# Side-chain swaps in a minibinder against a TetR family regulator

The target was a TetR family transcriptional regulator from Nocardiaceae, possibly a single domain of it.

Target sequence: MARTTFSTDDLLDAAREVILERGPRAATITAIAARAGAPTGSIYHRFASVDELLVRVWLRAVQRTQQVRPDGSDAAGDPVEMAVRLALAFYDHCVETPQDTLLLDRLRREDVLHLDLDPALRAEVQATDRDTAALMAALTRNVFGRAGRRESDLVVLAVIDLPHSFVQRYLQSGKKPPRSRREKLPDAVRAVLTDPNVPAQGPGESQLPVPNSIPST

The site was a mostly helical surface, with a nonpolar patch (A134, L135, A138, L139) flanked by charged R69, D131 and R141. The binder had 68 residues and met this surface mainly through its first helix.

Starting binder: GIKEQMAKEVELVKLVIDLKGMIRKLKEAGREEDKKLIKKLEKALAKAEADLDKVRAYIAEWERRNGL

A model of the two together, with the target as the first chain:
Amino acid sequence: MARTTFSTDDLLDAAREVILERGPRAATITAIAARAGAPTGSIYHRFASVDELLVRVWLRAVQRTQQVRPDGSDAAGDPVEMAVRLALAFYDHCVETPQDTLLLDRLRREDVLHLDLDPALRAEVQATDRDTAALMAALTRNVFGRAGRRESDLVVLAVIDLPHSFVQRYLQSGKKPPRSRREKLPDAVRAVLTDPNVPAQGPGESQLPVPNSIPST
Amino acid sequence: GIKEQMAKEVELVKLVIDLKGMIRKLKEAGREEDKKLIKKLEKALAKAEADLDKVRAYIAEWERRNGL
Repeated sequence: MARTTFSTDDLLDAAREVILERGPRAATITAIAARAGAPTGSIYHRFASVDELLVRVWLRAVQRTQQVRPDGSDAAGDPVEMAVRLALAFYDHCVETPQDTLLLDRLRREDVLHLDLDPALRAEVQATDRDTAALMAALTRNVFGRAGRRESDLVVLAVIDLPHSFVQRYLQSGKKPPRSRREKLPDAVRAVLTDPNVPAQGPGESQLPVPNSIPST
Repeated sequence: GIKEQMAKEVELVKLVIDLKGMIRKLKEAGREEDKKLIKKLEKALAKAEADLDKVRAYIAEWERRNGL
């Protein structure tokens, strides 16, 4: 019977699969319902529109990324080592959730913000941006003693861009990166954050750039 | 000192993000037995946000005193 339980997560998973197989434009109510094995009425009971559904699958992926915790609490208090642990945690998250990682490559924050969203949903999207920005600013102050634009760009490179770059090619091919690649990430992060060629002087106080989405490069 | 406060800022931002995620997941599940836990987590979130405001104020004052 088409009336067996269809959770919100089941419908979001179906949308993700349609997007990954055929692109975001193929994510119609009909395509998602067919993929889920659900009646189209089930989707309308949970979502006001396909646009809301797309935003919700995007939000779920971003929020899962934000919940990532480094292994073993920071006992040392070394700012660079904290950044290494966060980068590794993000690396591991990308590898363990390849469908969300690939989804965020195909459905970007700017795509989501162009959708017609009610004010509450738009506020949720904006809140995830502020949360990421707050963490990057706090890490930047902790590593460099200030949150200038140049320092902020280095932290984003180290903790977001490098882990994503280390996995992206393998995930796109349906593969896992080799263990040796994970073992290289800490030294890359340390090199970026301790590079003596980056001057301490920046253009003054600036806010961290909000990433387009993790991991959208 | 300032070094300790900057490390505390990182920890408090992480705590706020974690609490928001926990509250969101429980609210999405919509279970009646979770209502009491949600209220406890919302109180913890409010405290973490207040503590973070204090840490940020300390850092901002330190930056002002040091010409940053």

All structures and effects on binding described here were computed, and none was measured. Each step applied swaps to the current lead, the best design up to that point. Swaps always refer to binder residues.

Step 1. The M6F/I17V/D18R variant was predicted to bind far more weakly than the starting design. No reliable pose emerged. In the first helix, I17 had rested against the target's Q66 and D131, and D18 had formed a salt bridge with its R69. Arginine at 18 probably turned that attraction into repulsion, though the other swaps may have contributed.

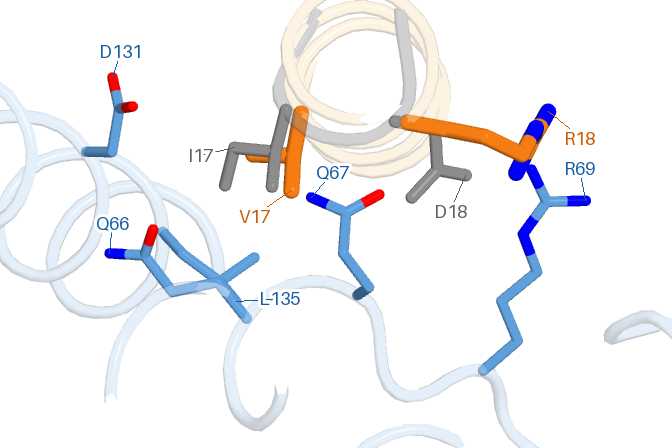
I17V and D18R overlaid on the earlier pose near target Q66, R69 and D131, with old side chains gray, new ones orange and target residues blue. The close-ups each come from a single predicted structure, whose polar contacts are dashed; the text counts only contacts that most of the models share.

Step 2. For E9S/R24Y, the takeaway was a large drop in predicted binding. Serine gave up the salt bridge to target R141 and only grazed A138. Tyrosine still lay against target Q63 but lost the hydrogen bond. Binder E63, in the second helix, paired with R141, apparently without making up the loss.

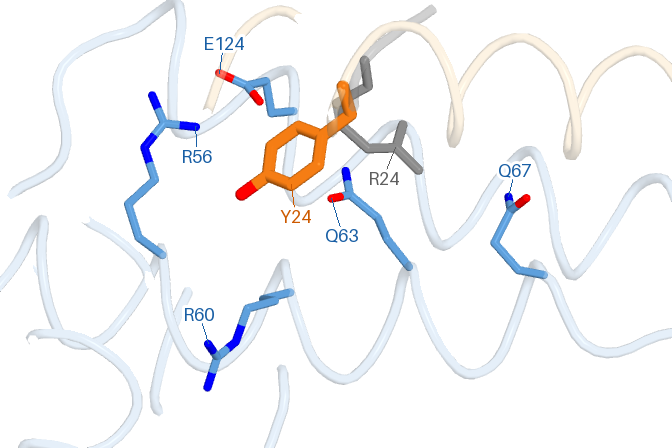
R24Y near target R60, Q63 and Q67.

Step 3. K3E/I17V modified the binder, and its expected affinity fell steeply. The complex could not be modelled with confidence. K3 had only brushed target N142, so shortening the better-packed I17 was a plausible cause, although the charge reversal could also have mattered.

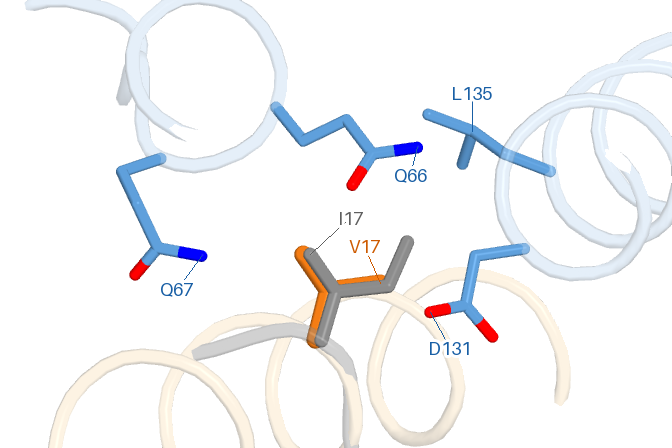
I17V overlaid on the earlier pose near target Q66, D131 and L135.

Step 4. Introducing E9R/G21T/L68H greatly decreased predicted affinity. The binder found no dependable placement. Arginine at 9 would have faced the like-charged target R141, and threonine added bulk where glycine had skimmed target Q67.

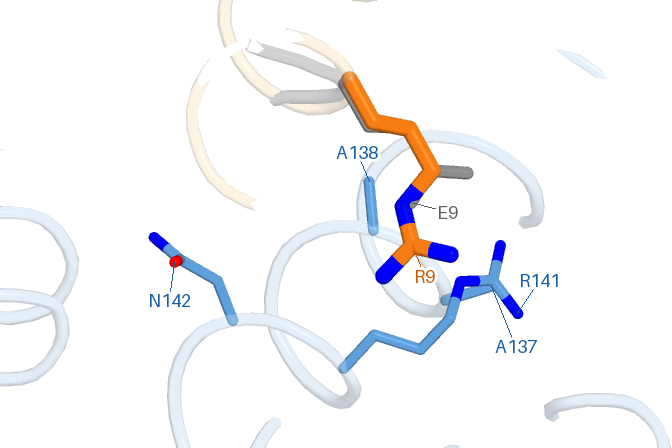
E9R overlaid on the earlier pose near target A138 and R141.

Step 5. A7S/K20N/R24L, compared with the current lead, produced much looser computed binding. The pose was uncertain. Neutral asparagine could not reproduce K20's salt bridge to target D131, nor could a leucine side chain supply R24's hydrogen bond to target Q63.

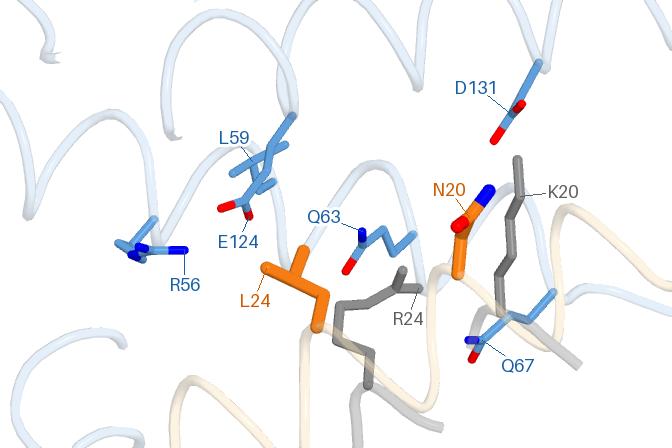
R24L and K20N near target Q63 and D131.

Step 6. The M6Y/E9V/V10S variant was expected to bind far more weakly. No trustworthy pose was available to inspect. V10 had nestled against target A138, L139 and N142, a partly greasy spot that probably suited serine poorly, and valine at 9 removed the charge facing R141.

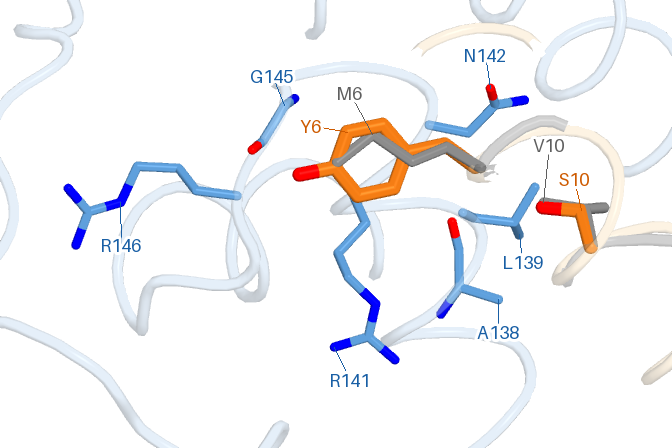
M6Y and V10S overlaid on the earlier pose near target L139, R141 and N142.

Step 7. With V10I/K14L/E63D, predicted binding deteriorated sharply. Isoleucine kept valine's partners, while leucine stayed on target L135 and added packing and a backbone hydrogen bond with R69. Aspartate at 63 lost only a faint touch on target R141. These contacts did not explain the drop.

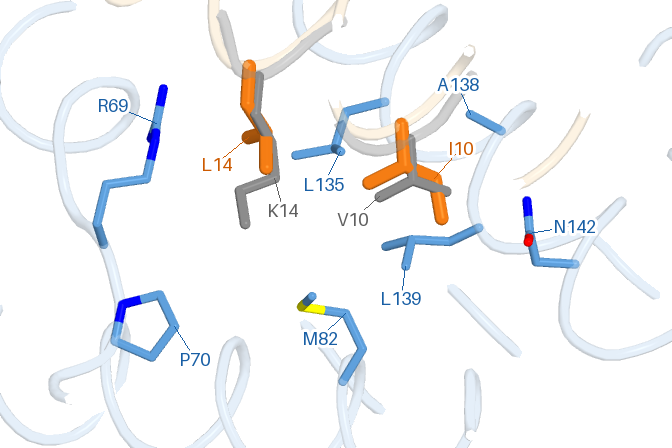
V10I and K14L near target R69, L135 and L139.

Step 8. E9R/R24E/L68F sent the computed affinity far down. The binding mode was unresolved. Arginine again confronted target R141, and the charge beside target Q63 was reversed too. L68, in the binder's tail, had held no lasting contact.

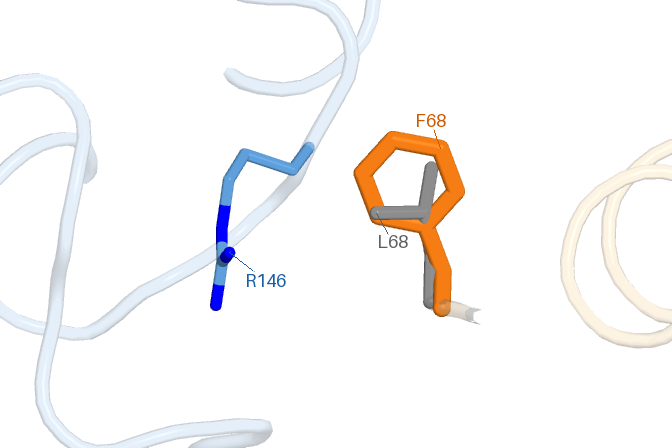
L68F overlaid on the earlier pose near target R146.

Step 9. Introducing K14M/E28K increased predicted affinity. K14 had leaned on target L135, whereas methionine also reached M82 and R69, with a backbone hydrogen bond to the latter. Its flexible, uncharged chain plausibly suited these neighbors. Position 28, previously without a steady partner, now touched target T8 and formed a salt bridge with D9. Either swap could have driven the gain, and both were carried forward in the new lead.

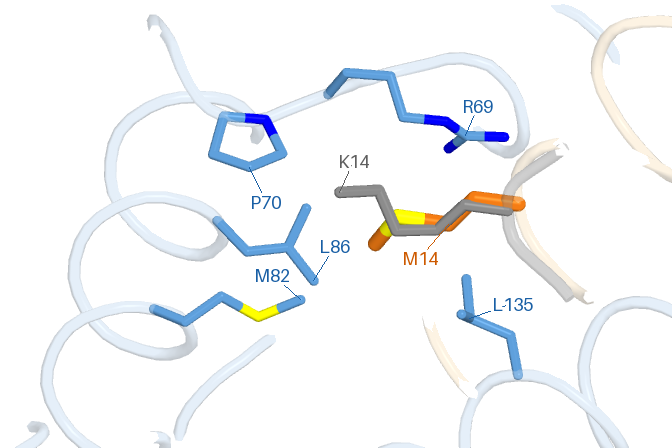
K14M near target R69, M82 and L135.

Step 10. V10A/I17H/L68W produced far looser modelled binding than the current lead. No pose was convincing. Alanine would have filled less of the space by target A138 and L139, while histidine put a polar ring where I17 had covered L135.

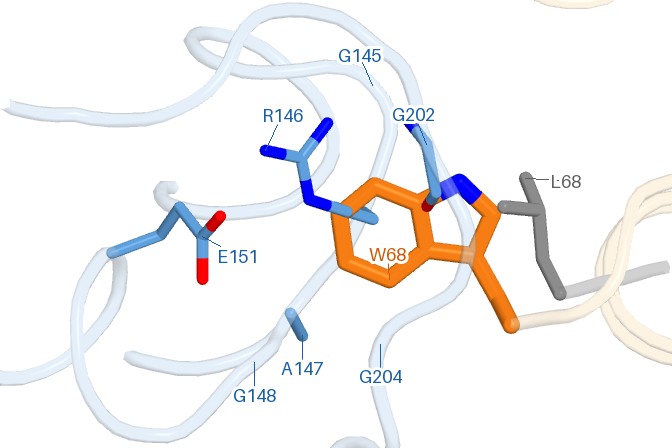
L68W overlaid on the earlier pose near target G145, G202 and G204.

Step 11. The I17V/K20Y variant was predicted to bind much more weakly. Valine kept target D131 but no longer packed against Q66 or L135, and tyrosine forfeited the salt bridge to D131. Binder K28 also lost its pairing with target D9. Every variant containing I17V had fared badly, though it always came with other swaps.

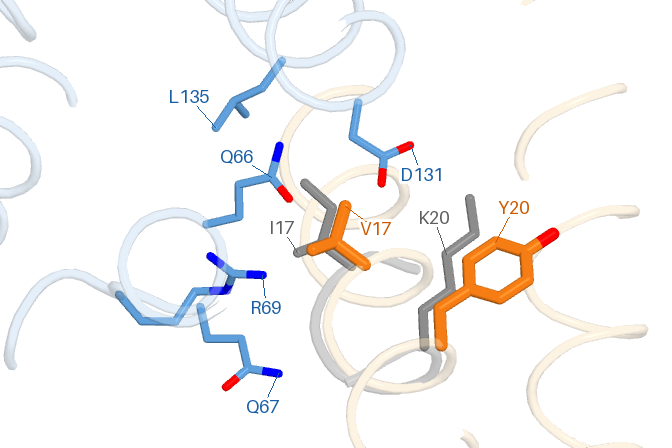
I17V and K20Y near target Q66, D131 and L135.

Step 12. For E11Y/G67L, predicted binding held roughly steady. E11 had only grazed target A75, and neither new side chain found a lasting partner, which suggested that both positions were peripheral. The swaps were not kept.

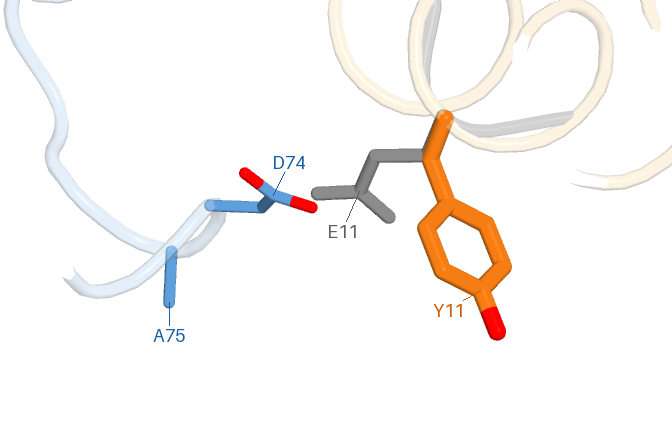
E11Y near target D74 and A75.

Step 13. M6W/A7P/W62Y modified the binder, and its predicted affinity rose. Tryptophan retained methionine's contacts with target R141 and G145 and added N142, plausibly thanks to its broad ring. Proline, near the start of the helix where it is more easily tolerated, settled against target A75. Tyrosine at 62 made no steady contact. Binder E9 now also packed against R141, and E63 formed a salt bridge with it. The swaps shared the credit and all entered the new lead.

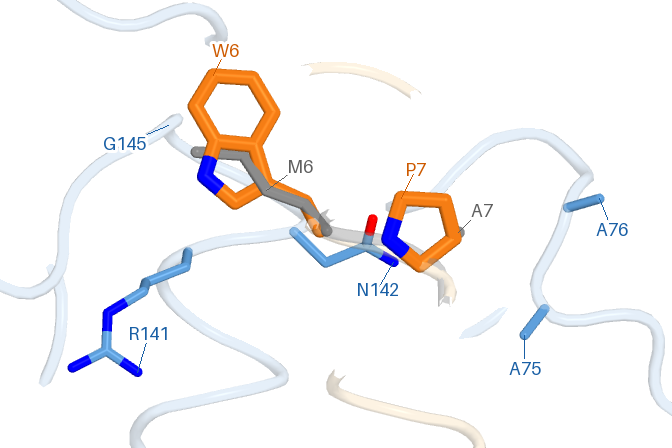
M6W and A7P near target A75, R141 and N142.

Step 14. Introducing K3L/W6K/P7L greatly decreased expected affinity. Lysine at 6 kept only target N142, and leucine at 7 traded A75 for M82. Binder E9's packing and E63's salt bridge with R141 also vanished, suggesting that the ring had helped organize this corner.

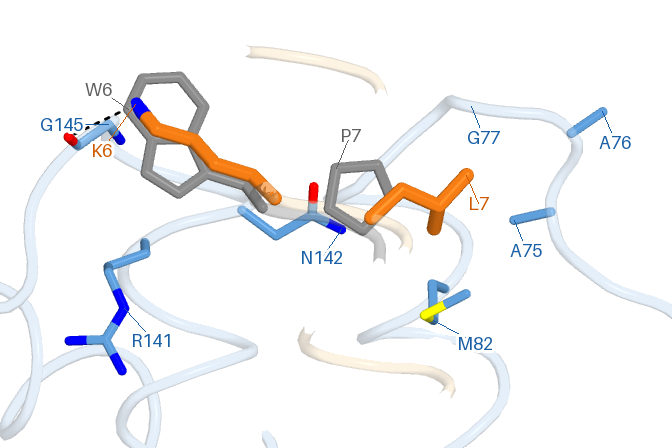
W6K and P7L near target A75, M82 and N142.

Step 15. K3S/W6T/V10M produced far looser predicted binding. The small threonine held on to target R141 but lost N142 and G145. Methionine at 10 gained L135 while also giving up N142, so reduced coverage of that residue may have been costly.

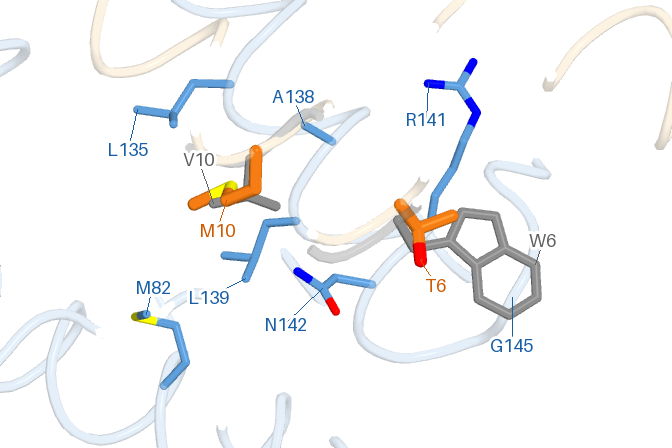
V10M and W6T near target L135, R141 and N142.

Step 16. The E9F/E11K/M14A variant was expected to bind much more weakly. Its placement was unreliable. Phenylalanine could not form a salt bridge with target R141, and alanine was probably too short to span R69 and L135. Any benefit from putting lysine near target D74 was hidden.

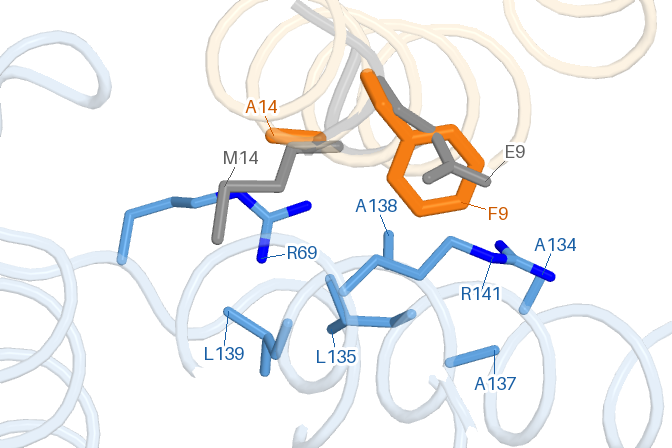
E9F and M14A overlaid on the earlier pose near target R69, L135 and R141.

Step 17. With E9W/K20W/E63V, computed binding deteriorated severely. No credible pose remained. The swaps removed the charges that had paired with target R141 and D131, and the bulky rings may also have crowded the interface.

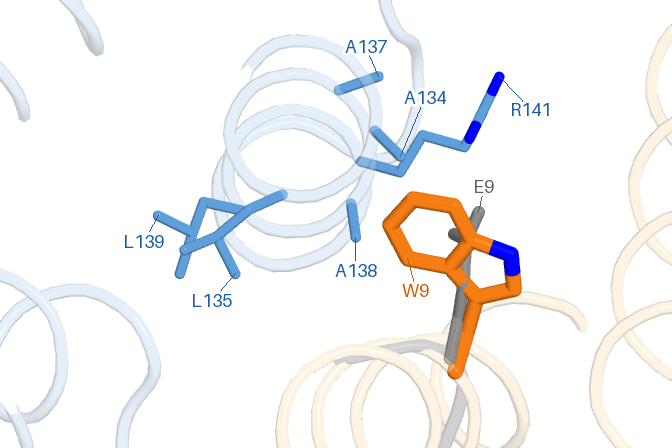
E9W overlaid on the earlier pose near target A138 and R141.

Step 18. K3N/E63G lowered the predicted affinity, though less drastically. K3 had merely brushed target Q201, so the likelier cause was the loss of E63's salt bridge to target R141. Glycine may also have loosened the binder's second helix.

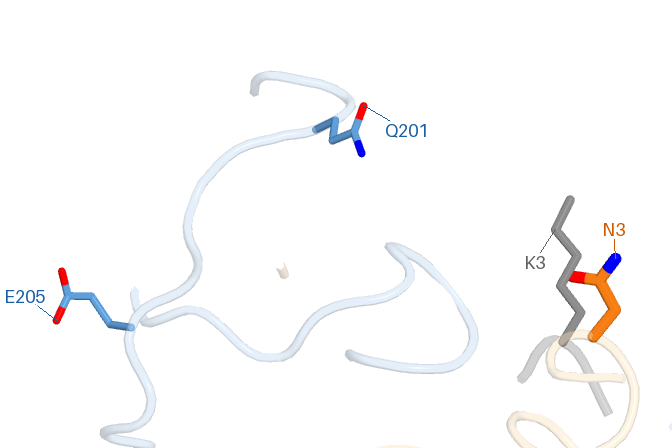
K3N near target Q201 and E205.

The best design overall came from step 13 and carried M6W/A7P/K14M/E28K/W62Y. It was predicted to bind better than the start, with a confidently modelled interface.

Final binder: GIKEQWPKEVELVMLVIDLKGMIRKLKKAGREEDKKLIKKLEKALAKAEADLDKVRAYIAEYERRNGL

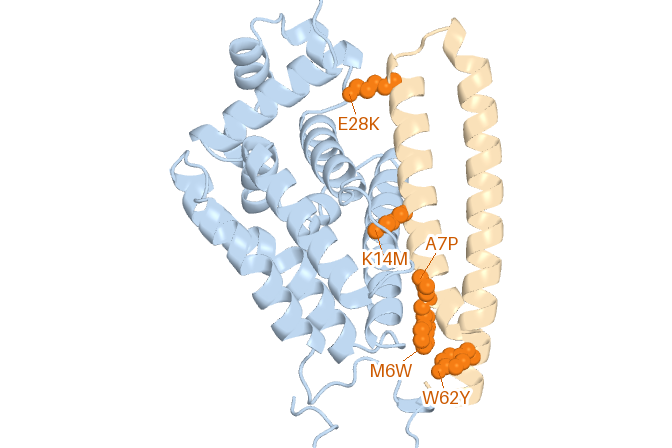
The final complex, with the target pale blue, the binder pale orange and side chains that differ from the start as orange spheres.

Since swaps always came in groups, preferences at single positions remained inferences. For this target, the predictions favored a nonpolar stripe along the binder's first helix: tryptophan at 6 against target R141, N142 and G145, proline at 7 against A75, compact valines at 10 and 13 on the nonpolar patch, and methionine at 14 and isoleucine at 17 over L135.

Around that stripe they favored complementary polar partners: binder E9 and E63 for target R141, D18 for R69, K20 for D131, R24 for Q63 and K28 for D9. Binder positions 11 and 67 seemed tolerant. The predictions argued against neutralizing or reversing the paired charges, shrinking the side chains at 6, 14 or 17, and replacing V10 with anything tried, whether larger or smaller.